The target was the plastocyanin-like domain of outer membrane protein H.8 from Neisseria meningitidis serogroup B: GNCAATVESNDNMQFNTKDIQVSKACKEFTITLKHTGTQPKASMGHNLVIAKAEDMDGVFKDGVGAADTDYVKPDDARVVAHTKLIGGGEEASLTLDPAKLADGEYKFACTFPGHGALMNGKVTLVD

The starting binder was a 121-residue nanobody, numbered sequentially rather than by an antibody scheme: QVQLVESGGGLVQPGGSLRLSCAASGITLSDVIMGWYRQAPGKQRELVARSISEDITVYADSVKGRFTISRDNDKSTVYLQMNSLKPEDTAVYYCNILEINLAEETVRQSWGQGTQVTVSS

The predicted pose of the binder on its target:
Amino acid sequence: GNCAATVESNDNMQFNTKDIQVSKACKEFTITLKHTGTQPKASMGHNLVIAKAEDMDGVFKDGVGAADTDYVKPDDARVVAHTKLIGGGEEASLTLDPAKLADGEYKFACTFPGHGALMNGKVTLVD
Amino acid sequence: QVQLVESGGGLVQPGGSLRLSCAASGITLSDVIMGWYRQAPGKQRELVARSISEDITVYADSVKGRFTISRDNDKSTVYLQMNSLKPEDTAVYYCNILEINLAEETVRQSWGQGTQVTVSS
């Protein structure tokens, strides 16, 4: 439905979009991440992590040591929502309350080490 | 055009040390993300260490404190110092370089041929 979106990722370190539009009308919004490649999670893993644009570099830095929690620091208050890390042929979902996006500019990114420089985009709150 | 050649692998007893080298040609190392992966028999390839920038280095939990990645940009060489080796470190080790082009939004990934490390008594 209109309270869900699907984002693809691949073996070339790309998401298939630079903008995820989230409707204000939804009480809960679901984003499903698919990995269309074939490489395993441990070598080309992807997640989708949502945080304010100003916080994302700190999320990356604190996530590099957090392999056991999908390269996201446990209980990172800056992270609105995130998927687990997935490998080729897998998928994972997150859910979020769109109201949590209203207080700033939000981005999504992959926090697998080294991926965030290319794998990022904006999260746009829409009517 | 980018070529990566690993060396320094071999057979070593538990507790021993090895230093892997990755000679790079056709590329300037100061501008790339570089790292080491490994693939053990019957396992999938996994990230071992990655130097994202001069200040940010990532290690797999299983090798933290024992392995150190470094680079010598003048010699176009990436190193992996491997201390206190364990049988579970037995694998083919691959050098990996990522060239990110932000203007074109692309990445070029380059791999070496691999070097075998065997830790056995």
């Amino acid at each position: 439905g209109n309270c869900a979106a699907t984002v693809e990722s691949n073996d070339n370190m790309q998401f298939n979009t630079k903008d995820i539009q989230v409707s204000k009308a939804c009480k809960e919004f679901t984003i499903t991440l698919k990995h269309t490649g074939t490489q395993p999670k441990a070598s080309m893993g992807h997640n989708l992590v949502i945080a304010k644009a100003e916080d994302m570099d700190g999320v990356f830095k604190d996530g590099v040591g957090a392999a056991d929690t999908d390269y996201v620091k446990p209980d990172d208050a800056r992270v609105v929502a995130h998927t687990k890390l997935i490998g080729g042929g897998e998928e994972a979902s997150l859910t979020l309350d769109p109201a949590k996006l209203a207080d700033g500019e939000y981005k999504f990114a992959c926090t697998f080490p080294g991926h965030g420089a290319l794998m990022n985009g904006k999260v746009t709150l829409v009517d | 055009q980018v070529q990566l050649v690993e060396s320094g692998g071999g057979l070593v007893q538990p507790g021993g040390s090895l230093r892997l080298s990755c000679a790079a040609s056709g590329i300037t190392l100061s501008d790339v993300i570089m790292g080491w992966y490994r693939q053990a028999p019957g396992k999938q390839r996994e990230l071992v260490a990655r130097s994202i920038s001069e200040d940010i280095t990532v290690y797999a939990d299983s090798v933290k404190g024992r392995f150190t990645i470094s680079r010598d940009n003048d010699k176009s060489t990436v190193y992996l110092q491997m201390n206190s080796l364990k049988p579970e470190d037995t694998a083919v080790y691959y050098c990996n370089i990522l060239e990110i082009n932000l203007a074109e939004e692309t990445v070029r990934q380059s791999w070496g041929q691999g070097t075998q490390v065997t830790v056995s008594s």

The site was mostly loops, around target residues Asp11 to Gln14, Gln39 to Met44 and Phe112 to Gly114, bordered by helical positions including Val64 and Leu118. In the binder's CDR2, Arg50 hydrogen-bonded to the backbone of target Pro113, Ile52 lay against Pro113 and Gly114, and Val58 against Val64 and Pro113. In CDR3, Leu98 met target Met13, and Val107 met Asn12, Met13 and Leu118. Framework residues Tyr37 and Leu47 hydrogen-bonded to the backbone of target Ser43 and Ala42, respectively.

All structures and binding changes here were computed, and none was checked by experiment. Each mutant was built on and compared with the template, the best design up to that point.

I100L was predicted to boost binding. Ile100 in CDR3 had only grazed target Met13, Gly114, Ala117 and Leu118, whereas leucine settled against Leu118. Moving the branch one carbon away from the backbone probably let the same hydrophobic bulk fit more snugly. This mutant became the template.

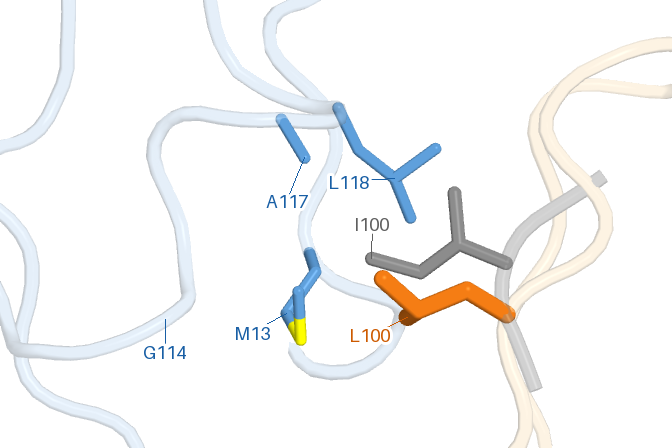
I100L near target Met13, Gly114, Ala117 and Leu118, with the old side chain gray, the new one orange and target residues blue. These views use one predicted model apiece and draw its polar contacts as dashes; the text follows the consensus of the predictions, so the two can differ.

I52Y+L100N+L102Y was predicted to be severely damaging. Binder Ile52 had rested on target Pro113 and Gly114, Leu100 on Leu118, and Leu102 on Ala117 and Leu118. The mutant could not be placed reliably, so its contacts were unknown. Trading aliphatic side chains for large rings and a polar amide may have spoiled the hydrophobic fit, though no single edit could be blamed.

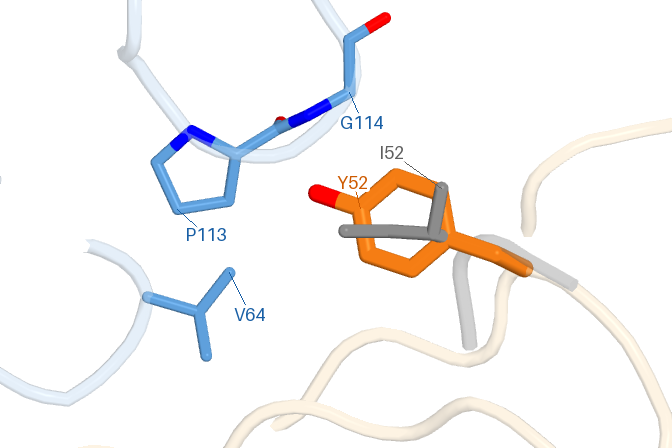
I52Y beside target Val64, Pro113 and Gly114, with the mutant laid onto the template's pose.

L102A+V107T gave a far poorer predicted binder, again without a trustworthy pose. Both CDR3 residues had touched target Leu118, with Val107 also covering Asn12 and Met13. Alanine removes most of a leucine and threonine swaps a methyl for a hydroxyl, so together they plausibly left too little nonpolar surface there.

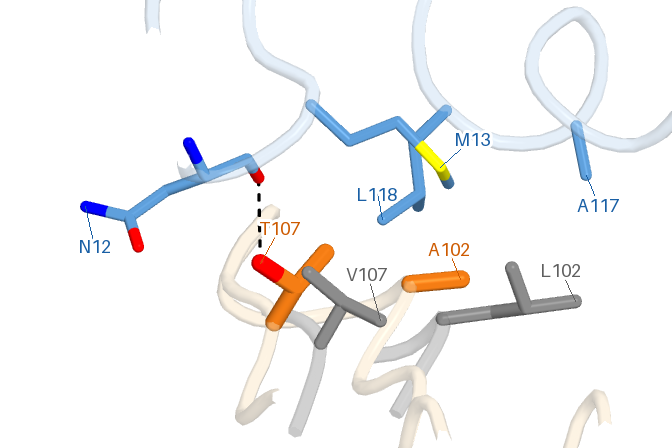
V107T and L102A with target Asn12, Met13, Ala117 and Leu118.

I56V+N101V+T106S sharply diminished predicted binding. Val56 in CDR2 sat more firmly on target Val64 than isoleucine had. In CDR3, however, Val101 gave up asparagine's faint touch on Leu118, and Ser106 only skimmed Asn12, Gln14 and Leu118. Binder Leu102 also left Ala117 and Val107 left Leu118, suggesting that the loop had shifted.

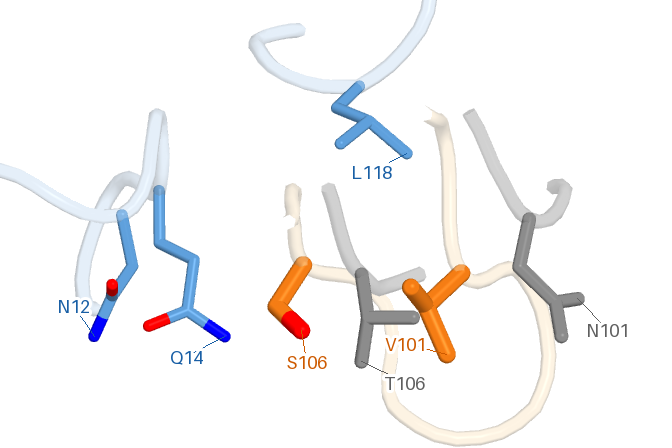
T106S and N101V near target Asn12, Gln14 and Leu118.

I33L+I56P+V58K was predicted to be highly damaging. Leu33 in CDR1 kept the contact with target Gly114, Pro56 met Lys61 instead of brushing Val64, and Lys58 still lay on Val64 and Pro113. Binder Leu102 lost Ala117. These modest changes hardly explained the drop, though a charge on a nonpolar patch or proline's backbone constraint could have been costly.

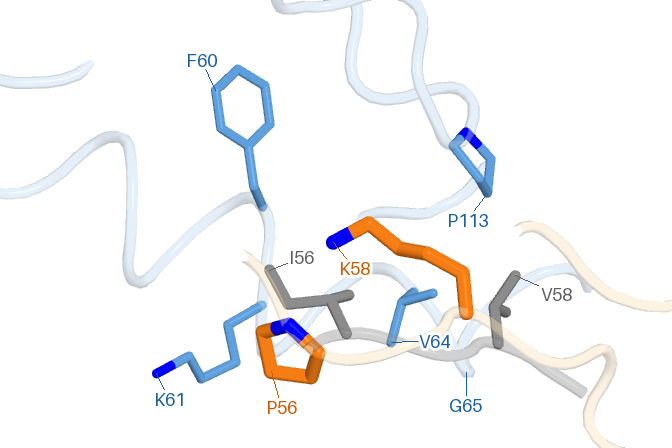
V58K and I56P among target Phe60, Lys61, Val64, Gly65 and Pro113.

R50H+I56V+V107L was also a much poorer predicted binder. His50 leaned on target Phe112 but lacked arginine's hydrogen bond and packing with Pro113, presumably because it could not reach as far. Val56 made no lasting contact, and Leu107 kept Asn12 and Met13 but lost Leu118. Both CDR2 and CDR3 had therefore given something up.

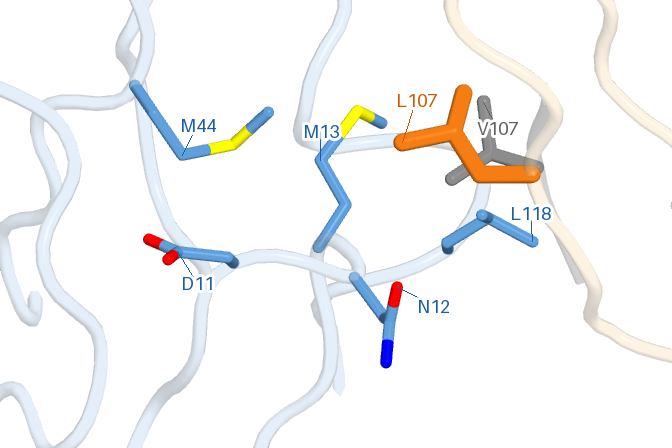
V107L with target Asp11, Asn12, Met13, Met44 and Leu118.

V58I was predicted to diminish binding. Isoleucine touched the same target residues as valine, Val64 and Pro113, so the contacts alone gave no reason. Since the edit added just one carbon, space at this CDR2 position was probably tight.

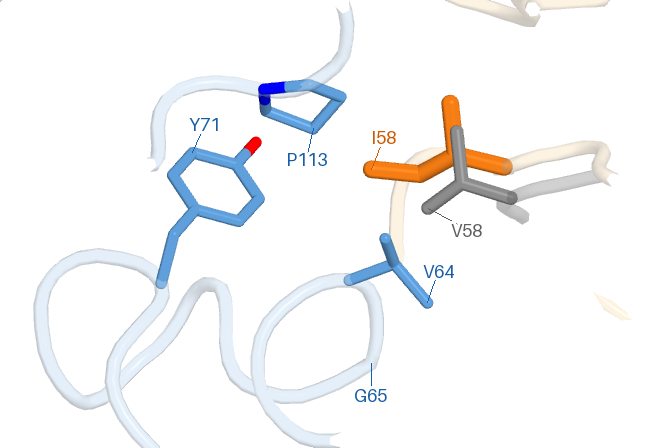
V58I beside target Val64, Gly65, Tyr71 and Pro113.

Q109Y was predicted to do serious damage. Gln109 in CDR3 had hydrogen-bonded to target Gln39, and tyrosine merely rested against it. Binder Val107 also lost Leu118. New contacts from binder Arg50, Ile56 and Leu100 to target Phe112, Val64 and Met13, respectively, did not compensate, which suggested that a well-placed amide was worth more than extra packing.

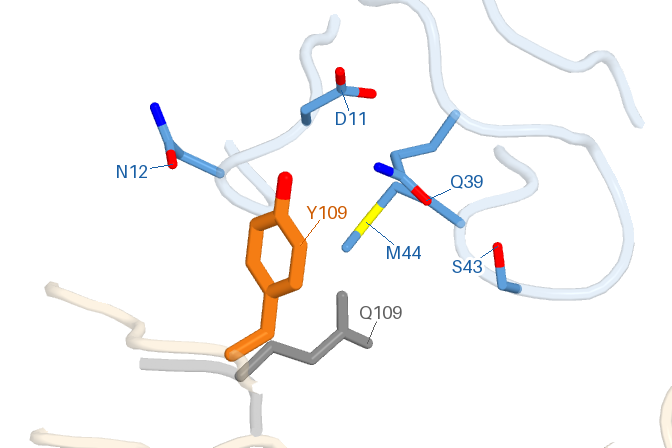
Q109Y among target Asp11, Asn12, Gln39, Ser43 and Met44.

L98F greatly diminished predicted binding. The phenylalanine kept leucine's contact with target Met13 and reached Met44 as well, so the contacts did not account for the loss. Aromatic rings often pair well with methionine, but this one may have been too bulky or rigid for the base of CDR3.

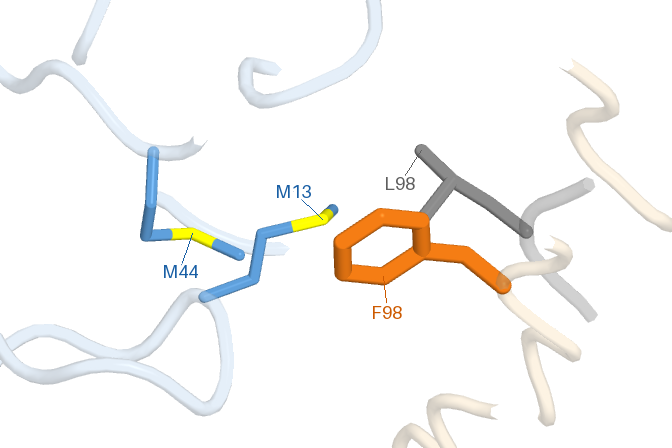
L98F with target Met13 and Met44.

E105R+T106R+Q109E produced a poorer predicted binder. Glu105 in CDR3 had formed a salt bridge with target Lys18. Arg105 kept the backbone hydrogen bond to Gln14 but brought positive charge against that lysine, a likely penalty. Arg106 was as marginal to Leu118 as threonine had been, Glu109 preserved the bond to Gln39, and binder Val107 slipped off Leu118.

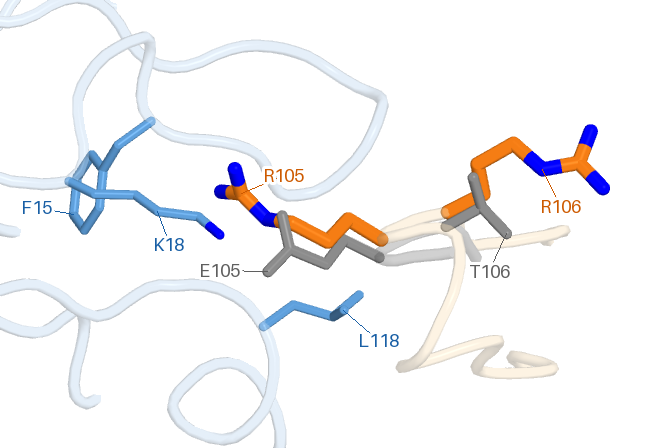
E105R and T106R near target Phe15, Lys18 and Leu118.

I56M+V58R was predicted to be strongly damaging. Met56 made fuller contact with target Val64, but Arg58 touched Val64 without holding Pro113, and binder Val107 lost Leu118. As with lysine earlier, a long charged side chain seemed ill suited to position 58, although neither was tried alone.

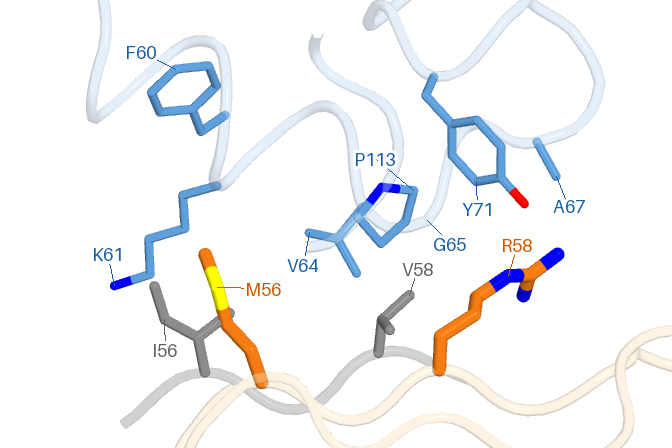
V58R and I56M with target Phe60, Lys61, Val64, Gly65, Ala67, Tyr71 and Pro113.

With R50I+V107W, predicted binding diminished steeply and no dependable pose emerged. An isoleucine side chain cannot supply the hydrogen bond that Arg50 gave target Pro113, and tryptophan may not have fitted where Val107 met Asn12, Met13 and Leu118.

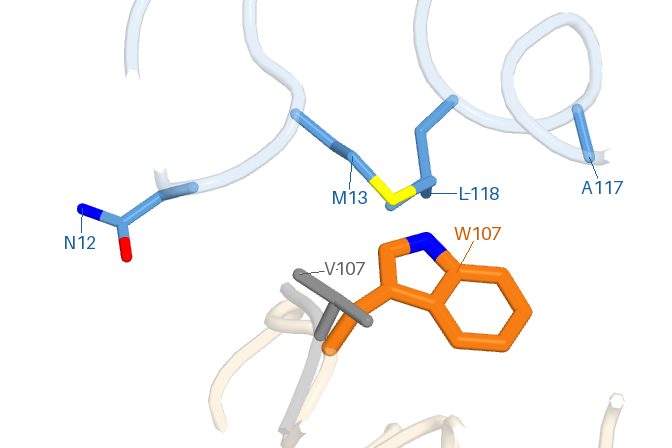
V107W near target Asn12, Met13, Ala117 and Leu118, with the mutant superimposed on the template's pose.

R50T+L102A was a far poorer predicted binder, and its placement was likewise uncertain. Threonine was probably too short to replace arginine at target Pro113, while alanine offered little to cover Ala117 and Leu118. Either edit, or both, could have been responsible.

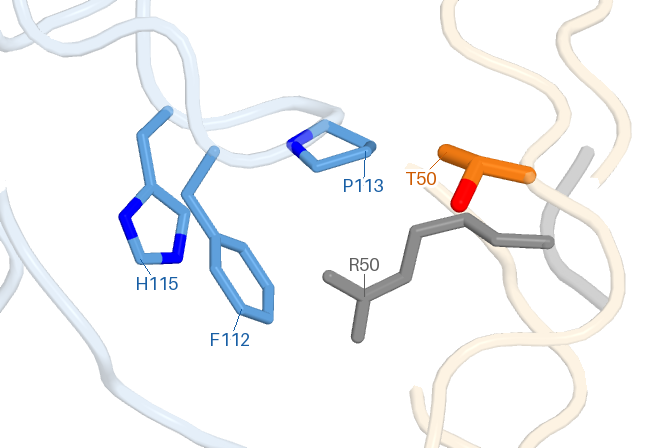
R50T beside target Phe112, Pro113 and His115.

I56D+T106I was predicted to be very damaging and yielded no credible complex. The original residues had only brushed the target, Ile56 at Val64 and Thr106 at Leu118, so lost contacts explained little. A carboxylate beside nonpolar Val64, or a change in the shape of CDR3, might have been the cause.

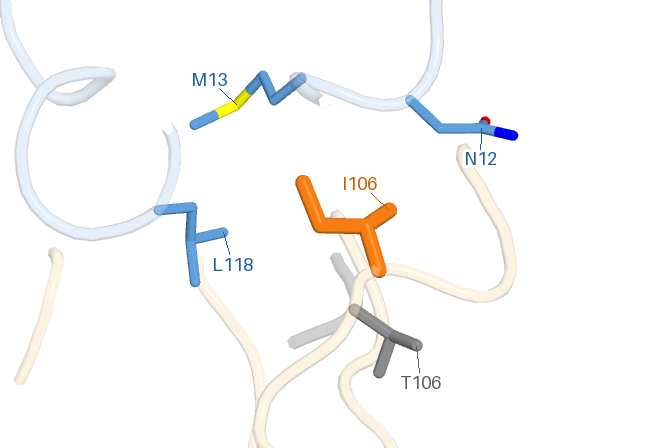
T106I near target Asn12, Met13 and Leu118.

V58I+L102I heavily diminished predicted binding. Ile58 again retained target Val64 and Pro113, while Ile102 kept Ala117 but lost Leu118. The drop exceeded that of V58I alone, implying that leucine's shape suited position 102 better, much as it had position 100.

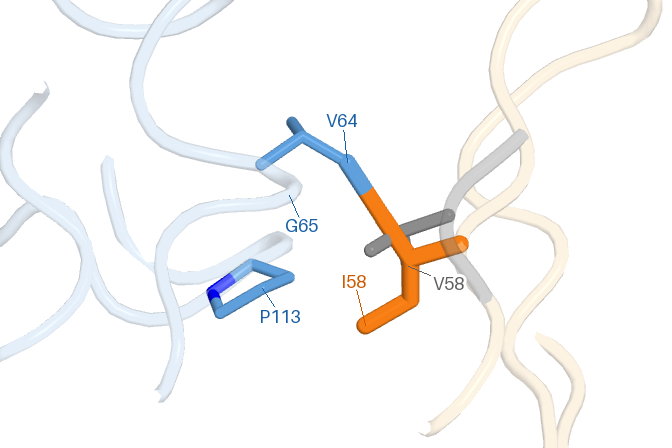
V58I with target Val64, Gly65 and Pro113.

I56L+V58A was predicted to be advantageous. Leu56 lay against target Lys61 and Val64, where isoleucine had scarcely reached Val64, and the small Ala58 still contacted Val64 and Pro113. Binder Lys64, in the framework, gained a hydrogen bond to the backbone of target Gly65. Less bulk at 58 may have let this face sit closer, consistent with the results for larger residues, but the edits were not separated. Both were carried into the new template.

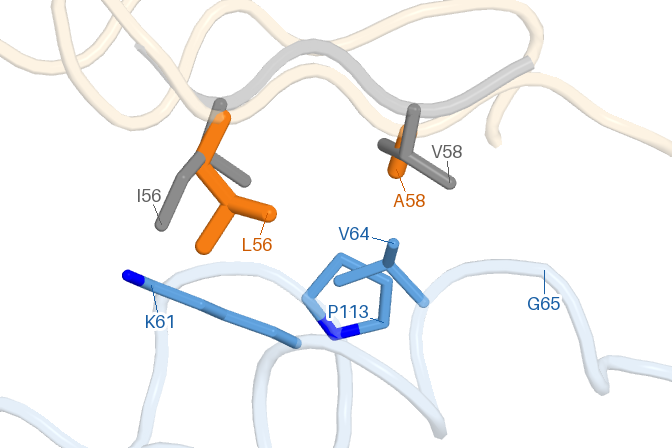
V58A and I56L among target Lys61, Val64, Gly65 and Pro113.

E105G+V107A was predicted to diminish binding. Gly105 gave up the salt bridge to target Lys18 and only grazed Gln14 and Leu118. Ala107 remained near Asn12, Met13 and Leu118 but without valine's firm contact. CDR3 had apparently shed interactions without finding replacements.

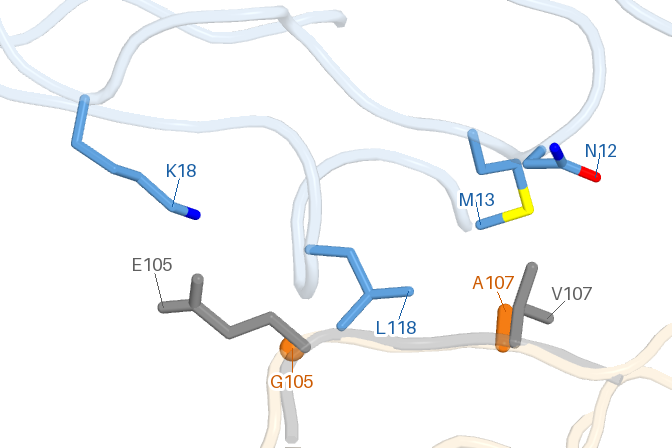
V107A and E105G with target Asn12, Met13, Lys18 and Leu118.

E105G+T106S+V107A was a better predicted binder and became the template. The salt bridge was again absent, but the backbone of Gly105 hydrogen-bonded to target Gln14, and Ser106 lay against Gln14 rather than skimming Leu118. Ala107 touched Met13 and bonded through its backbone to Asn12, including a main-chain pairing. Binder Gln109 gained hydrogen bonds to Gln39 and the Ser43 backbone, along with contact with Met44. In the framework, Tyr37 lost its bond to Ser43 and Leu47 left Phe112, while Asp61 was no longer close to the like-charged target Asp68.

Only T106S distinguished this mutant from the previous one, so it made the difference in this setting, though it had earlier appeared in a much poorer predicted binder. A run of small, unbranched residues probably allowed the CDR3 backbone to approach the target loop.

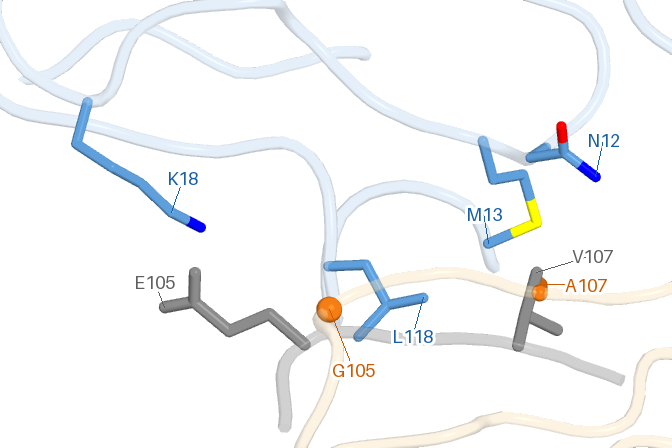
V107A and E105G shown against target Asn12, Met13, Lys18 and Leu118.

The best design overall carried I56L+V58A+I100L+E105G+T106S+V107A. It had a confidently modelled interface and was a far better predicted binder than the start. Its sequence was: QVQLVESGGGLVQPGGSLRLSCAASGITLSDVIMGWYRQAPGKQRELVARSISEDLTAYADSVKGRFTISRDNDKSTVYLQMNSLKPEDTAVYYCNILELNLAEGSARQSWGQGTQVTVSS

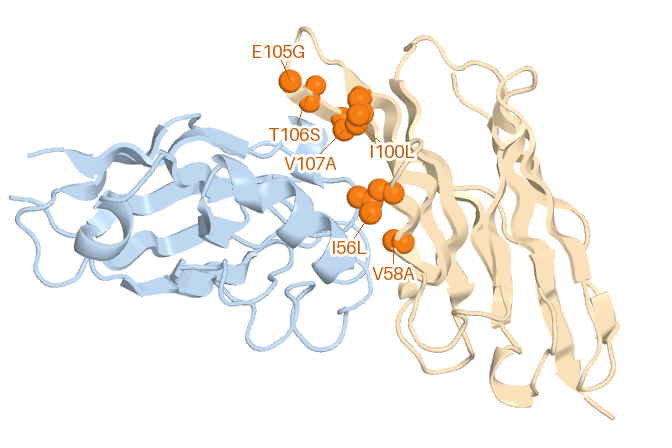
The whole final complex, with the target pale blue, the binder pale orange and side chains that differ from the start as orange spheres.

Overall, the predictions favored compact aliphatic side chains on the target's nonpolar patches. These were binder Leu98 on Met13, Leu100 on Leu118, Ile52 on Pro113 and Gly114, and Leu56 with Ala58 around Lys61, Val64 and Pro113. Polar anchoring came from binder Arg50 at the Pro113 backbone and Gln109 at Gln39 and Ser43. Against target Asn12 to Gln14, the preference was for Gly105, Ser106 and Ala107 as a set, bonding through their backbone.

The predictions disfavored aromatic rings at binder positions 98 and 109 and added bulk at 58. On weaker evidence from combined edits, they also argued against charge near target Val64, positive charge facing Lys18, and replacing binder Arg50 or Leu102, although Leu102 was not among the final contacts. Extra contacts alone did not reliably improve predicted binding, and the target appeared to reward a close fit over side-chain size.